Client: The target is a DUF2384 domain-containing protein from Aquirufa: MKDQIGYNKKRKDKSLLKDSHCELEILVAELVDYGIEVFNKEEDKFHRWMNKPNDSLDKNTPESLLDSIVGIQEVRNCLNRIEFGNLA

The starting nanobody, numbered sequentially along its chain, is: DVQLVESGGGLVQAGGSLRLSCAASGFTLSLYPMYWGRQAPGKGREWVSGINSIAGITAYASSVKGRFTISRDNAKNTLYLQMNNLKPEDTALYYCVKPRRASATIDADDDSLAYWGQGTQVTVSS

Structure prediction before any mutation:
Amino acid sequence: MKDQIGYNKKRKDKSLLKDSHCELEILVAELVDYGIEVFNKEEDKFHRWMNKPNDSLDKNTPESLLDSIVGIQEVRNCLNRIEFGNLA
Amino acid sequence: DVQLVESGGGLVQAGGSLRLSCAASGFTLSLYPMYWGRQAPGKGREWVSGINSIAGITAYASSVKGRFTISRDNAKNTLYLQMNNLKPEDTALYYCVKPRRASATIDADDDSLAYWGQGTQVTVSS
Repeated sequence: MKDQIGYNKKRKDKSLLKDSHCELEILVAELVDYGIEVFNKEEDKFHRWMNKPNDSLDKNTPESLLDSIVGIQEVRNCLNRIEFGNLA
Repeated sequence: DVQLVESGGGLVQAGGSLRLSCAASGFTLSLYPMYWGRQAPGKGREWVSGINSIAGITAYASSVKGRFTISRDNAKNTLYLQMNNLKPEDTALYYCVKPRRASATIDADDDSLAYWGQGTQVTVSS
């Protein structure tokens, strides 16, 4: 996509840019990158897993828990168990 | 595959309202910042609004602030743009945009590749 058909490139609101990366947003972005790697870069499988009720999460979907640091950590722990559970 | 399908456009008189929808598939909408853009006849594309991946922070172009509201329904994997007090200057093709990475900024000012919908036409008559 060429720059001239993209968004207006002005840096008109640097405070909003800074606020768009609050602590929860950063943690979610890191979780997504990690989860996609856990699923061998198969993004569709990761997203399906994120939207299915999970017994380890009291039948909540992983996606539903991302509104808190505690919930994000619980989901990350599930991903970690997938990544390393058989090696332990 | 990522798909973005906009709807809800149409012809409306100045002062009227429309609500645009963007049905997303192939990804979890709630995990990404999402945007609305528009392209008026004979002009380049313009960022209109953005919303962060976690509920809370929204941003708007100065030309629409106070009149447009971005929102989403995570259960339906759908993004919305409520447009009130429409003006002839709002006439444009409106499209939703997904950044490639979840770490993209709310105003989408980086050069990373993004996914674009086909757009829905909004025409505001005087």

Consultant: The structures are models, so every effect on binding is predicted rather than measured.

Client: What does the first trial, T28L/A55S/R101N, do?

Consultant: It gives a predicted gain and becomes the current lead. The starting nanobody has no reliable placement; now L28 in CDR1 rests against target H47, M50, N51 and E63. The S55 backbone in CDR2 hydrogen-bonds to target E25, while N101 in CDR3 grazes target D33. No single edit can be credited.

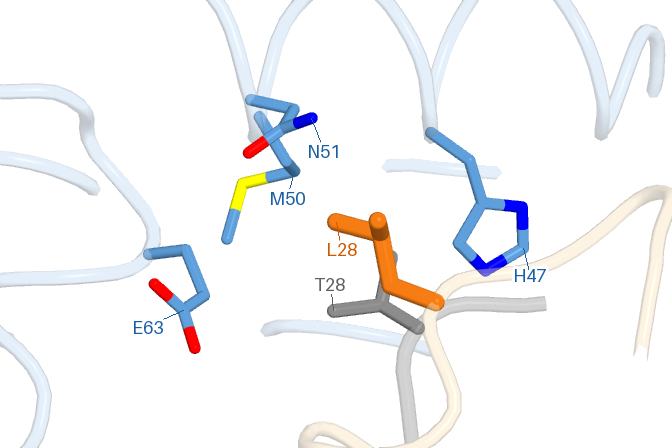
T28L beside target H47, M50, N51 and E63, with the old side chain gray, the new orange and target residues blue. Each close-up shows one of several predicted models, with close polar atoms joined by dashes; the text follows the consensus of the predictions, so the two can differ.

Client: And L28N/S55D/A102P on that lead?

Consultant: A large predicted loss, with no dependable pose. In the lead, A102 touches target A29 and V32, and its backbone hydrogen-bonds to D33. Proline lacks a backbone NH and may break that bond, while D55 may repel target E25.

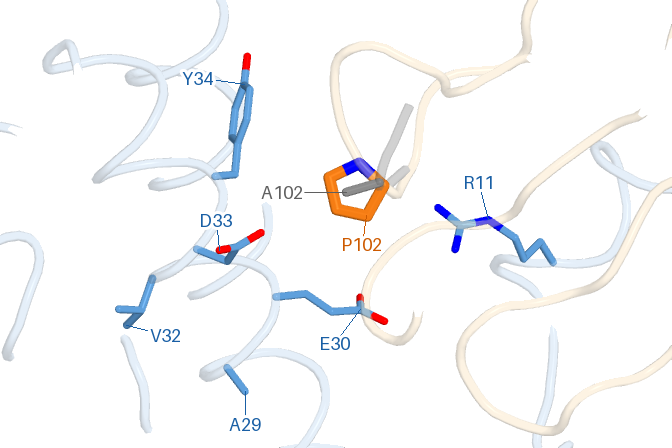
A102P near target A29, V32 and D33.

Client: How about N101Y/I106P/D107S?

Consultant: This is a predicted gain, and all three carry forward. Y101 still only grazes target D33, and binder positions 106 and 107 stop brushing target K14. The pose shifts, separating binder W47 from target D13 and binder N52 from target H21. These contacts don't explain the improvement.

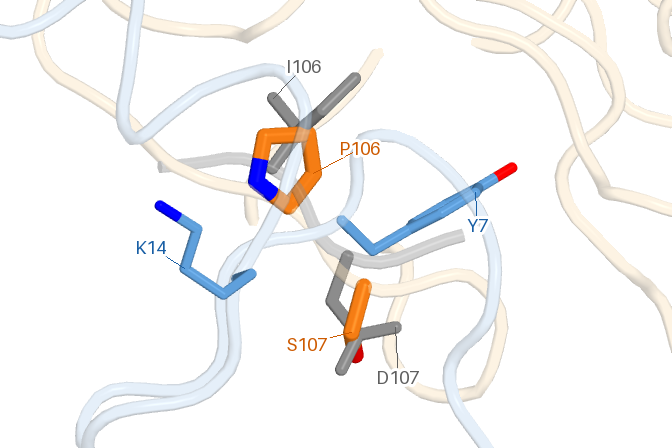
I106P/D107S with target Y7 and K14.

Client: What comes of Y32S/Y35F/A108T?

Consultant: The predicted loss is large, and the placement becomes uncertain. Serine removes the Y32 ring that lies against target V32 and H47 and hydrogen-bonds to H47. Binder Y35, against target L17, loses its hydroxyl. Either edit could be responsible.

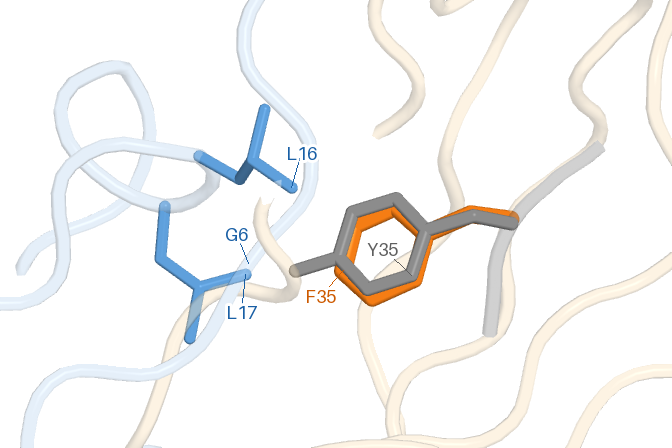
Y35F near target G6, L16 and L17.

Client: And L31S/I57M/A108G?

Consultant: Another large predicted loss, without a settled pose. Of the replaced residues, only L31 has steady contacts, with target V32 and M50. Small, polar serine probably covers that hydrophobic patch poorly.

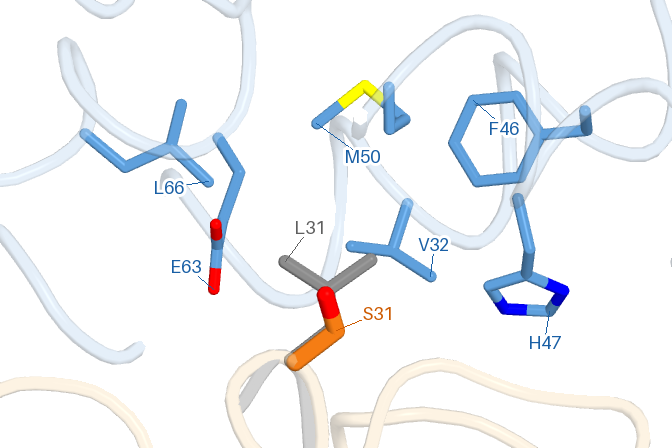
L31S overlaid on the earlier pose, near target V32, F46 and M50.

Client: What about G50N/S55R?

Consultant: A predicted gain makes this the current lead. Where S55 offered a backbone hydrogen bond, R55 lies along target L24 and E25 and forms a salt bridge with E25. N50 only brushes target L16 and L17, and the shifted pose costs binder I54 its backbone bond to E25. Charge pairing is a plausible reason, though the edits aren't separated.

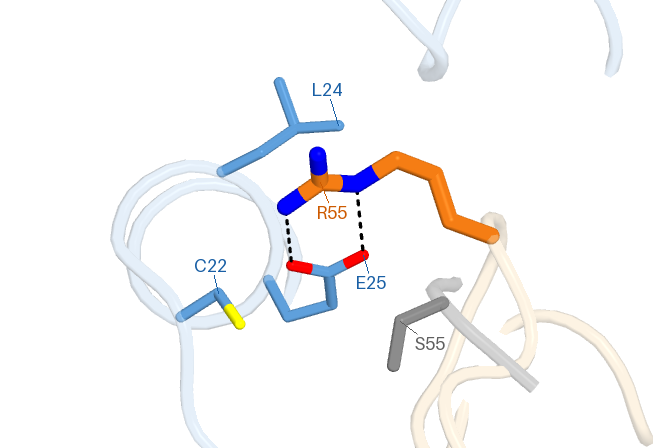
S55R beside target C22, L24 and E25.

Client: How does N52I/A59S/A102L fare?

Consultant: It brings a large predicted loss and no convincing placement. Leucine may be too bulky where A102 meets target A29 and V32. The other edits also alter contacting residues, N52 at target E25 and A59 at target L16.

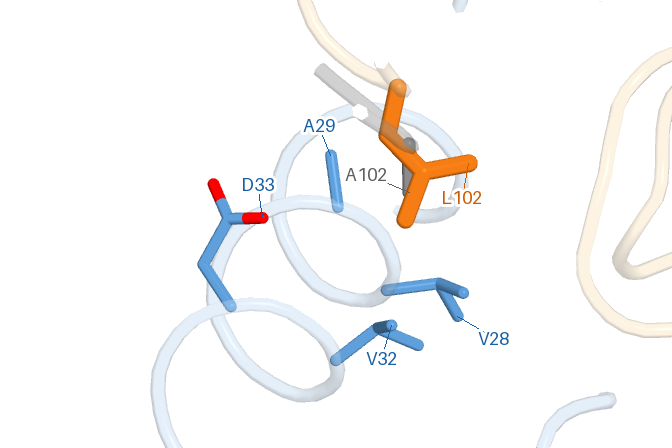
A102L near target V28, A29, V32 and D33.

Client: And L28N/N52T/R55E?

Consultant: The outcome is a large predicted loss. N28 keeps target H47 and hydrogen-bonds to N51, but gives up M50 and E63. E55 loses the salt bridge to target E25. Binder residues 52 through 55 all gain hydrogen bonds to E25 in the shifted pose, which apparently cannot replace the lost packing and charge pairing.

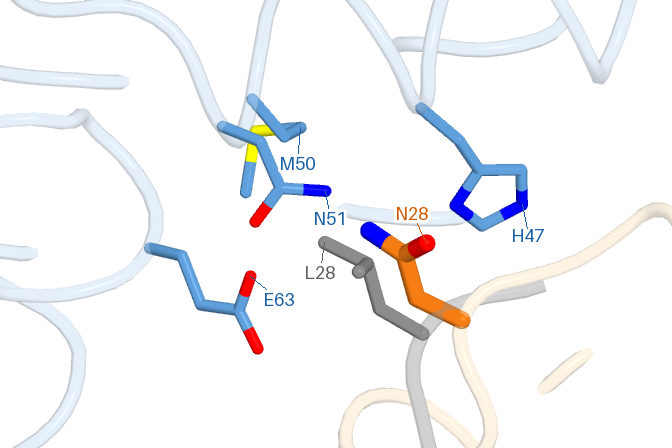
L28N with target H47, M50, N51 and E63.

Client: What does L31W/S53N do?

Consultant: It yields a predicted loss. W31 adds target F46 and H47 to leucine's contacts, while N53 stays marginal. The pose moves toward target E43, taking binder F27 off H47 and binder L28 off M50 and N51. The bigger ring may gain contacts at its neighbours' expense.

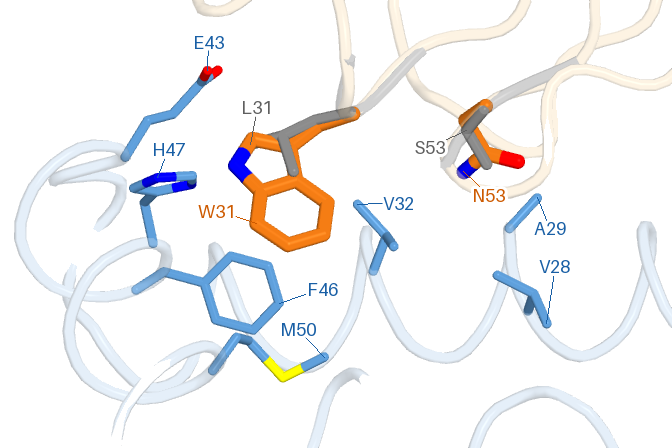
L31W/S53N near target V32, F46 and H47, with the old binder overlaid on the new pose.

Client: And L28I/N50L/S53D/T105Y?

Consultant: Predicted binding is essentially unchanged, so the current lead stays. I28 keeps target H47 but swaps its other partners for E43 and D44. L50 and Y105 settle against target L17, while D53 has no steady contact and binder L31 leaves target M50. The exchanges seem to cancel.

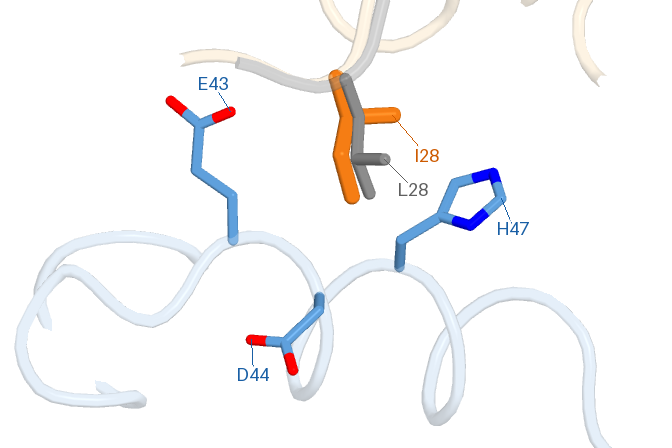
L28I near target E43, D44 and H47, with the old binder overlaid on the new pose.

Client: What happens with L31H/Y35H?

Consultant: A large predicted loss follows, with no reliable pose. Histidine is more polar than leucine and may suit target V32 and M50 poorly. Binder Y35 only skims target L17 in the lead, but its replacement could matter too.

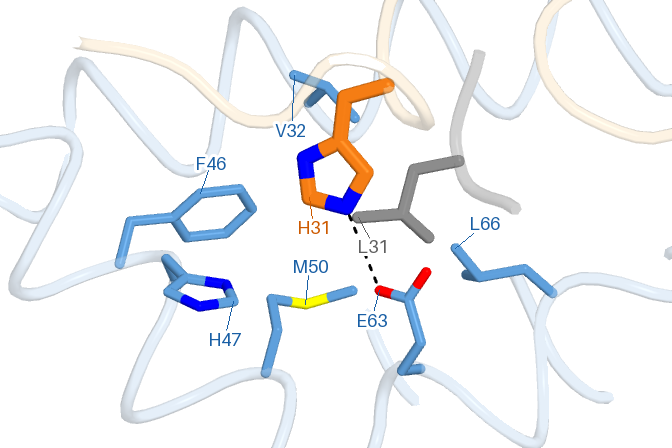
L31H near target V32, F46 and M50.

Client: How about A102R/S103R?

Consultant: That pair causes a large predicted loss and leaves the placement unresolved. Both original residues hold target D33 through their backbones, and S103 adds a side-chain hydrogen bond. Arginine complements aspartate in charge, but two long side chains probably crowd this close approach.

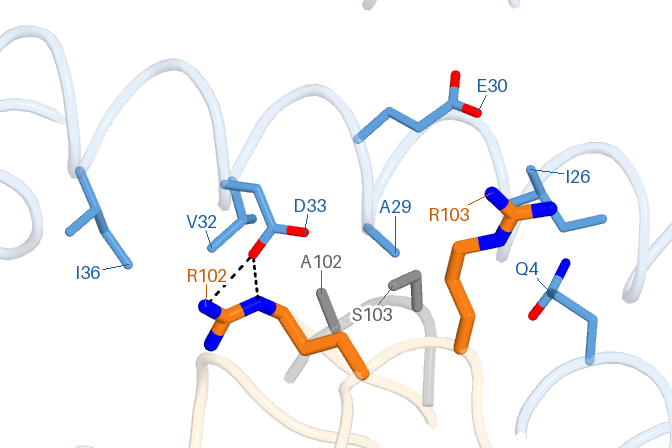
A102R/S103R near target A29, E30, V32 and D33.

Client: And G26Y/S53K/A108R?

Consultant: Again the predicted loss is large, with no trustworthy pose. In the lead, G26 skims target D44 and H47, S53 skims target E25 and V28, and A108 has no steady partner. Added bulk may interfere, but such light contacts leave the cause unclear.

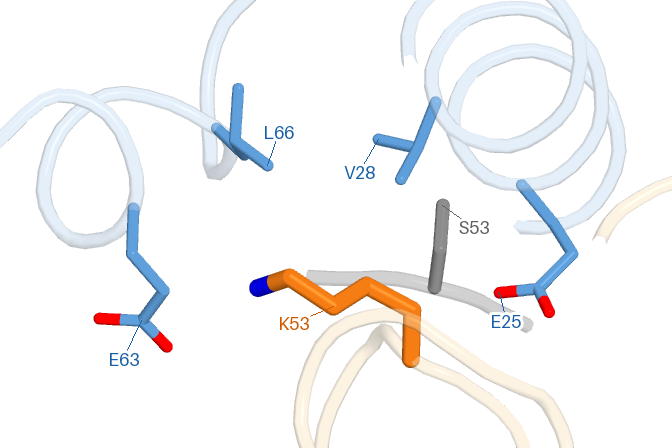
S53K near target E25, V28, E63 and L66.

Client: What about S53V/I54L/S103A?

Consultant: They produce a large predicted loss. L54 keeps target V28 but trades L66 and D67 for L24 and E25, and V53 makes little contact. A103 retains the backbone bond to target D33 but loses the side-chain one. Isoleucine's shape and serine's hydroxyl may both matter.

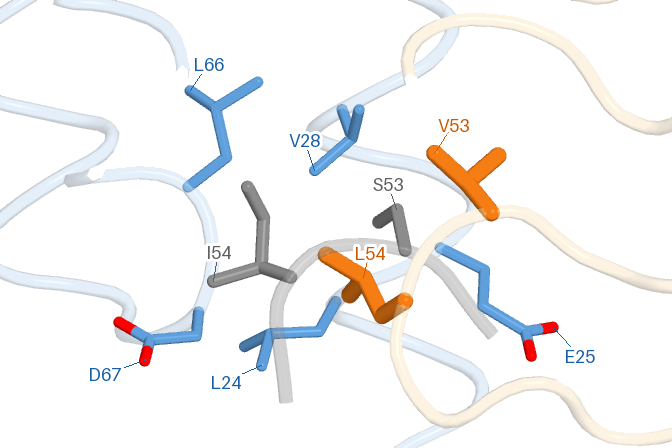
S53V/I54L with target L24, E25, V28, L66 and D67.

Client: And Y32V/N52H/A108T?

Consultant: This trial shows a large predicted loss. Valine at binder position 32 loses tyrosine's hold on target V32 and H47. As the pose shifts, H52 gains a hydrogen bond to target E25 and binder K98 a salt bridge to target E43, seemingly too little to compensate.

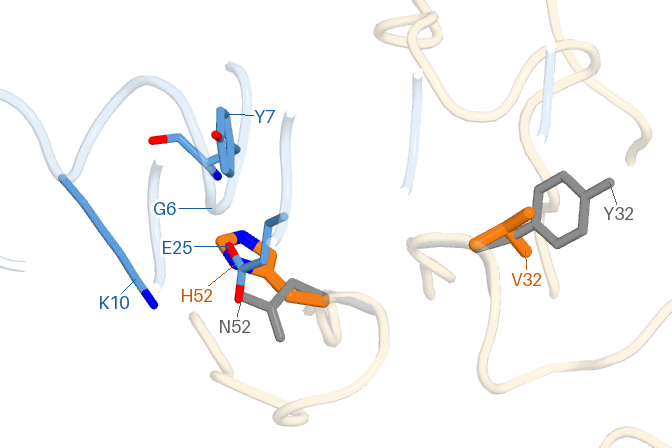
Y32V/N52H with target Y7, K10 and E25, with the old binder overlaid on the new pose.

Client: How does F27L/N52D turn out?

Consultant: As a large predicted loss. D52 still touches target E25 but now puts like charges together, and L27 only grazes target H47, where phenylalanine packed. Repulsion and thinner packing probably both contribute.

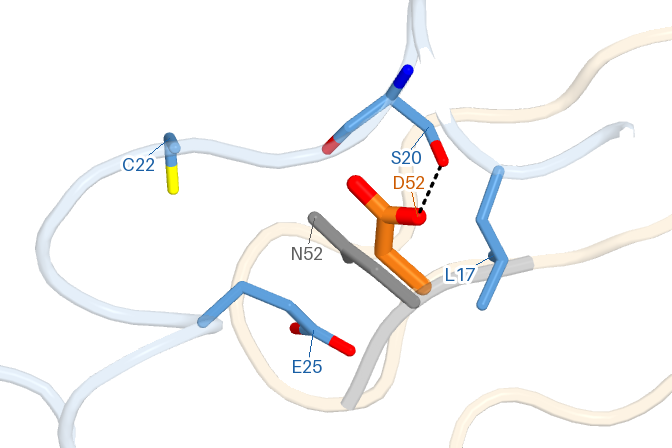
N52D near target C22 and E25.

Client: And L28W/L31Y/N52W/A108H?

Consultant: The four give a predicted gain and form the current lead. W28 keeps target H47, leaves M50, N51 and E63, and hydrogen-bonds to D44 and, through its backbone, E43. Y31 keeps target V32 and trades M50 for F46 and H47, hydrogen-bonding to the latter. W52 stays on target E25; H108 has no steady contact. In the shifted pose, binder Y32 moves from target V32 to E43. Rings that both pack and hydrogen-bond may suit this mixed surface, though no edit is isolated.

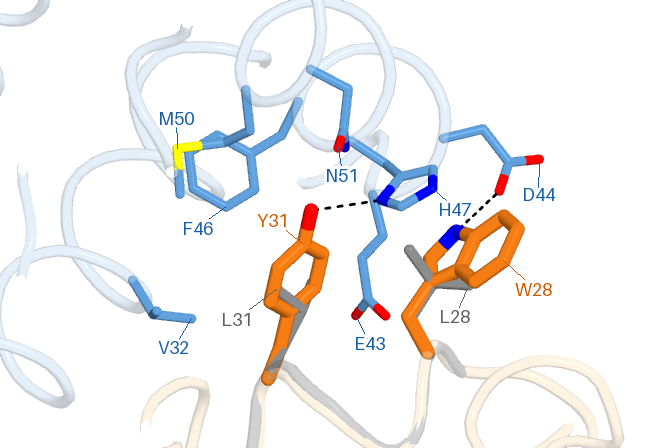
L28W/L31Y near target E43, D44, F46 and H47, with the old binder overlaid on the new pose.

Client: What does Y31K/Y35L/S107L do?

Consultant: It leads to a large predicted loss, with no dependable placement. Lysine puts a charge where the Y31 ring meets target V32, F46 and H47, probably a poor match. Binder Y35, now against target I5, also loses its ring, whereas S107 only brushed target D3.

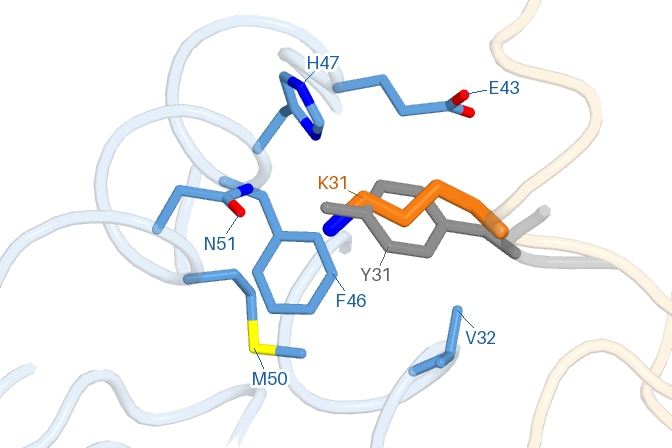
Y31K overlaid on the earlier pose, near target V32, F46 and H47.

Client: Which design is best overall?

Consultant: The current lead, a large predicted gain over the start. It carries T28W/L31Y/G50N/N52W/A55R/R101Y/I106P/D107S/A108H: DVQLVESGGGLVQAGGSLRLSCAASGFWLSYYPMYWGRQAPGKGREWVSNIWSIRGITAYASSVKGRFTISRDNAKNTLYLQMNNLKPEDTALYYCVKPRYASATPSHDDDSLAYWGQGTQVTVSS

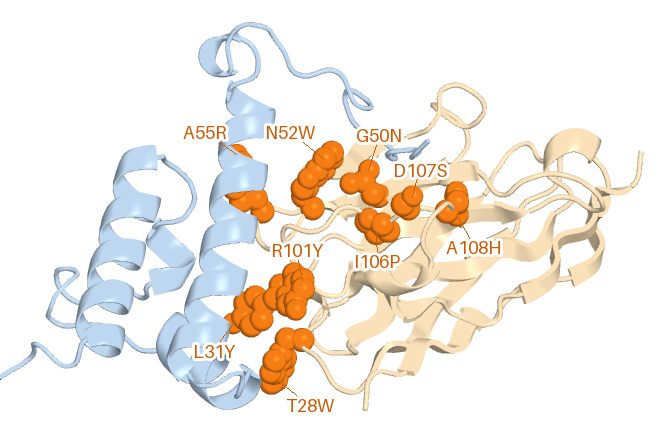
The final complex, with the target pale blue, the binder pale orange and side chains that differ from the start as orange spheres.

Client: What does this target want from a binder?

Consultant: In CDR1, the predictions favor aromatics that can hydrogen-bond: W28, Y31 and Y32 together cover target V32, E43, D44, F46 and H47. Nearby, binder Y35, W47 and N50 gather on target I5. In CDR2, they favor hydrophobic I54 against target V28, V32 and L66, with W52 and positively charged R55 at target E25. In CDR3, they favor small A102 and S103 over target A29, bonding to D33 through their backbones and the serine hydroxyl.

The edits come in groups, so individual cautions are inferences. The predictions argue against acidic residues at binder positions 52 and 55, asparagine at 28, and serine, histidine or lysine at 31. They also disfavor replacing Y32 or Y35, putting proline or bulk at 102, and giving up serine at 103.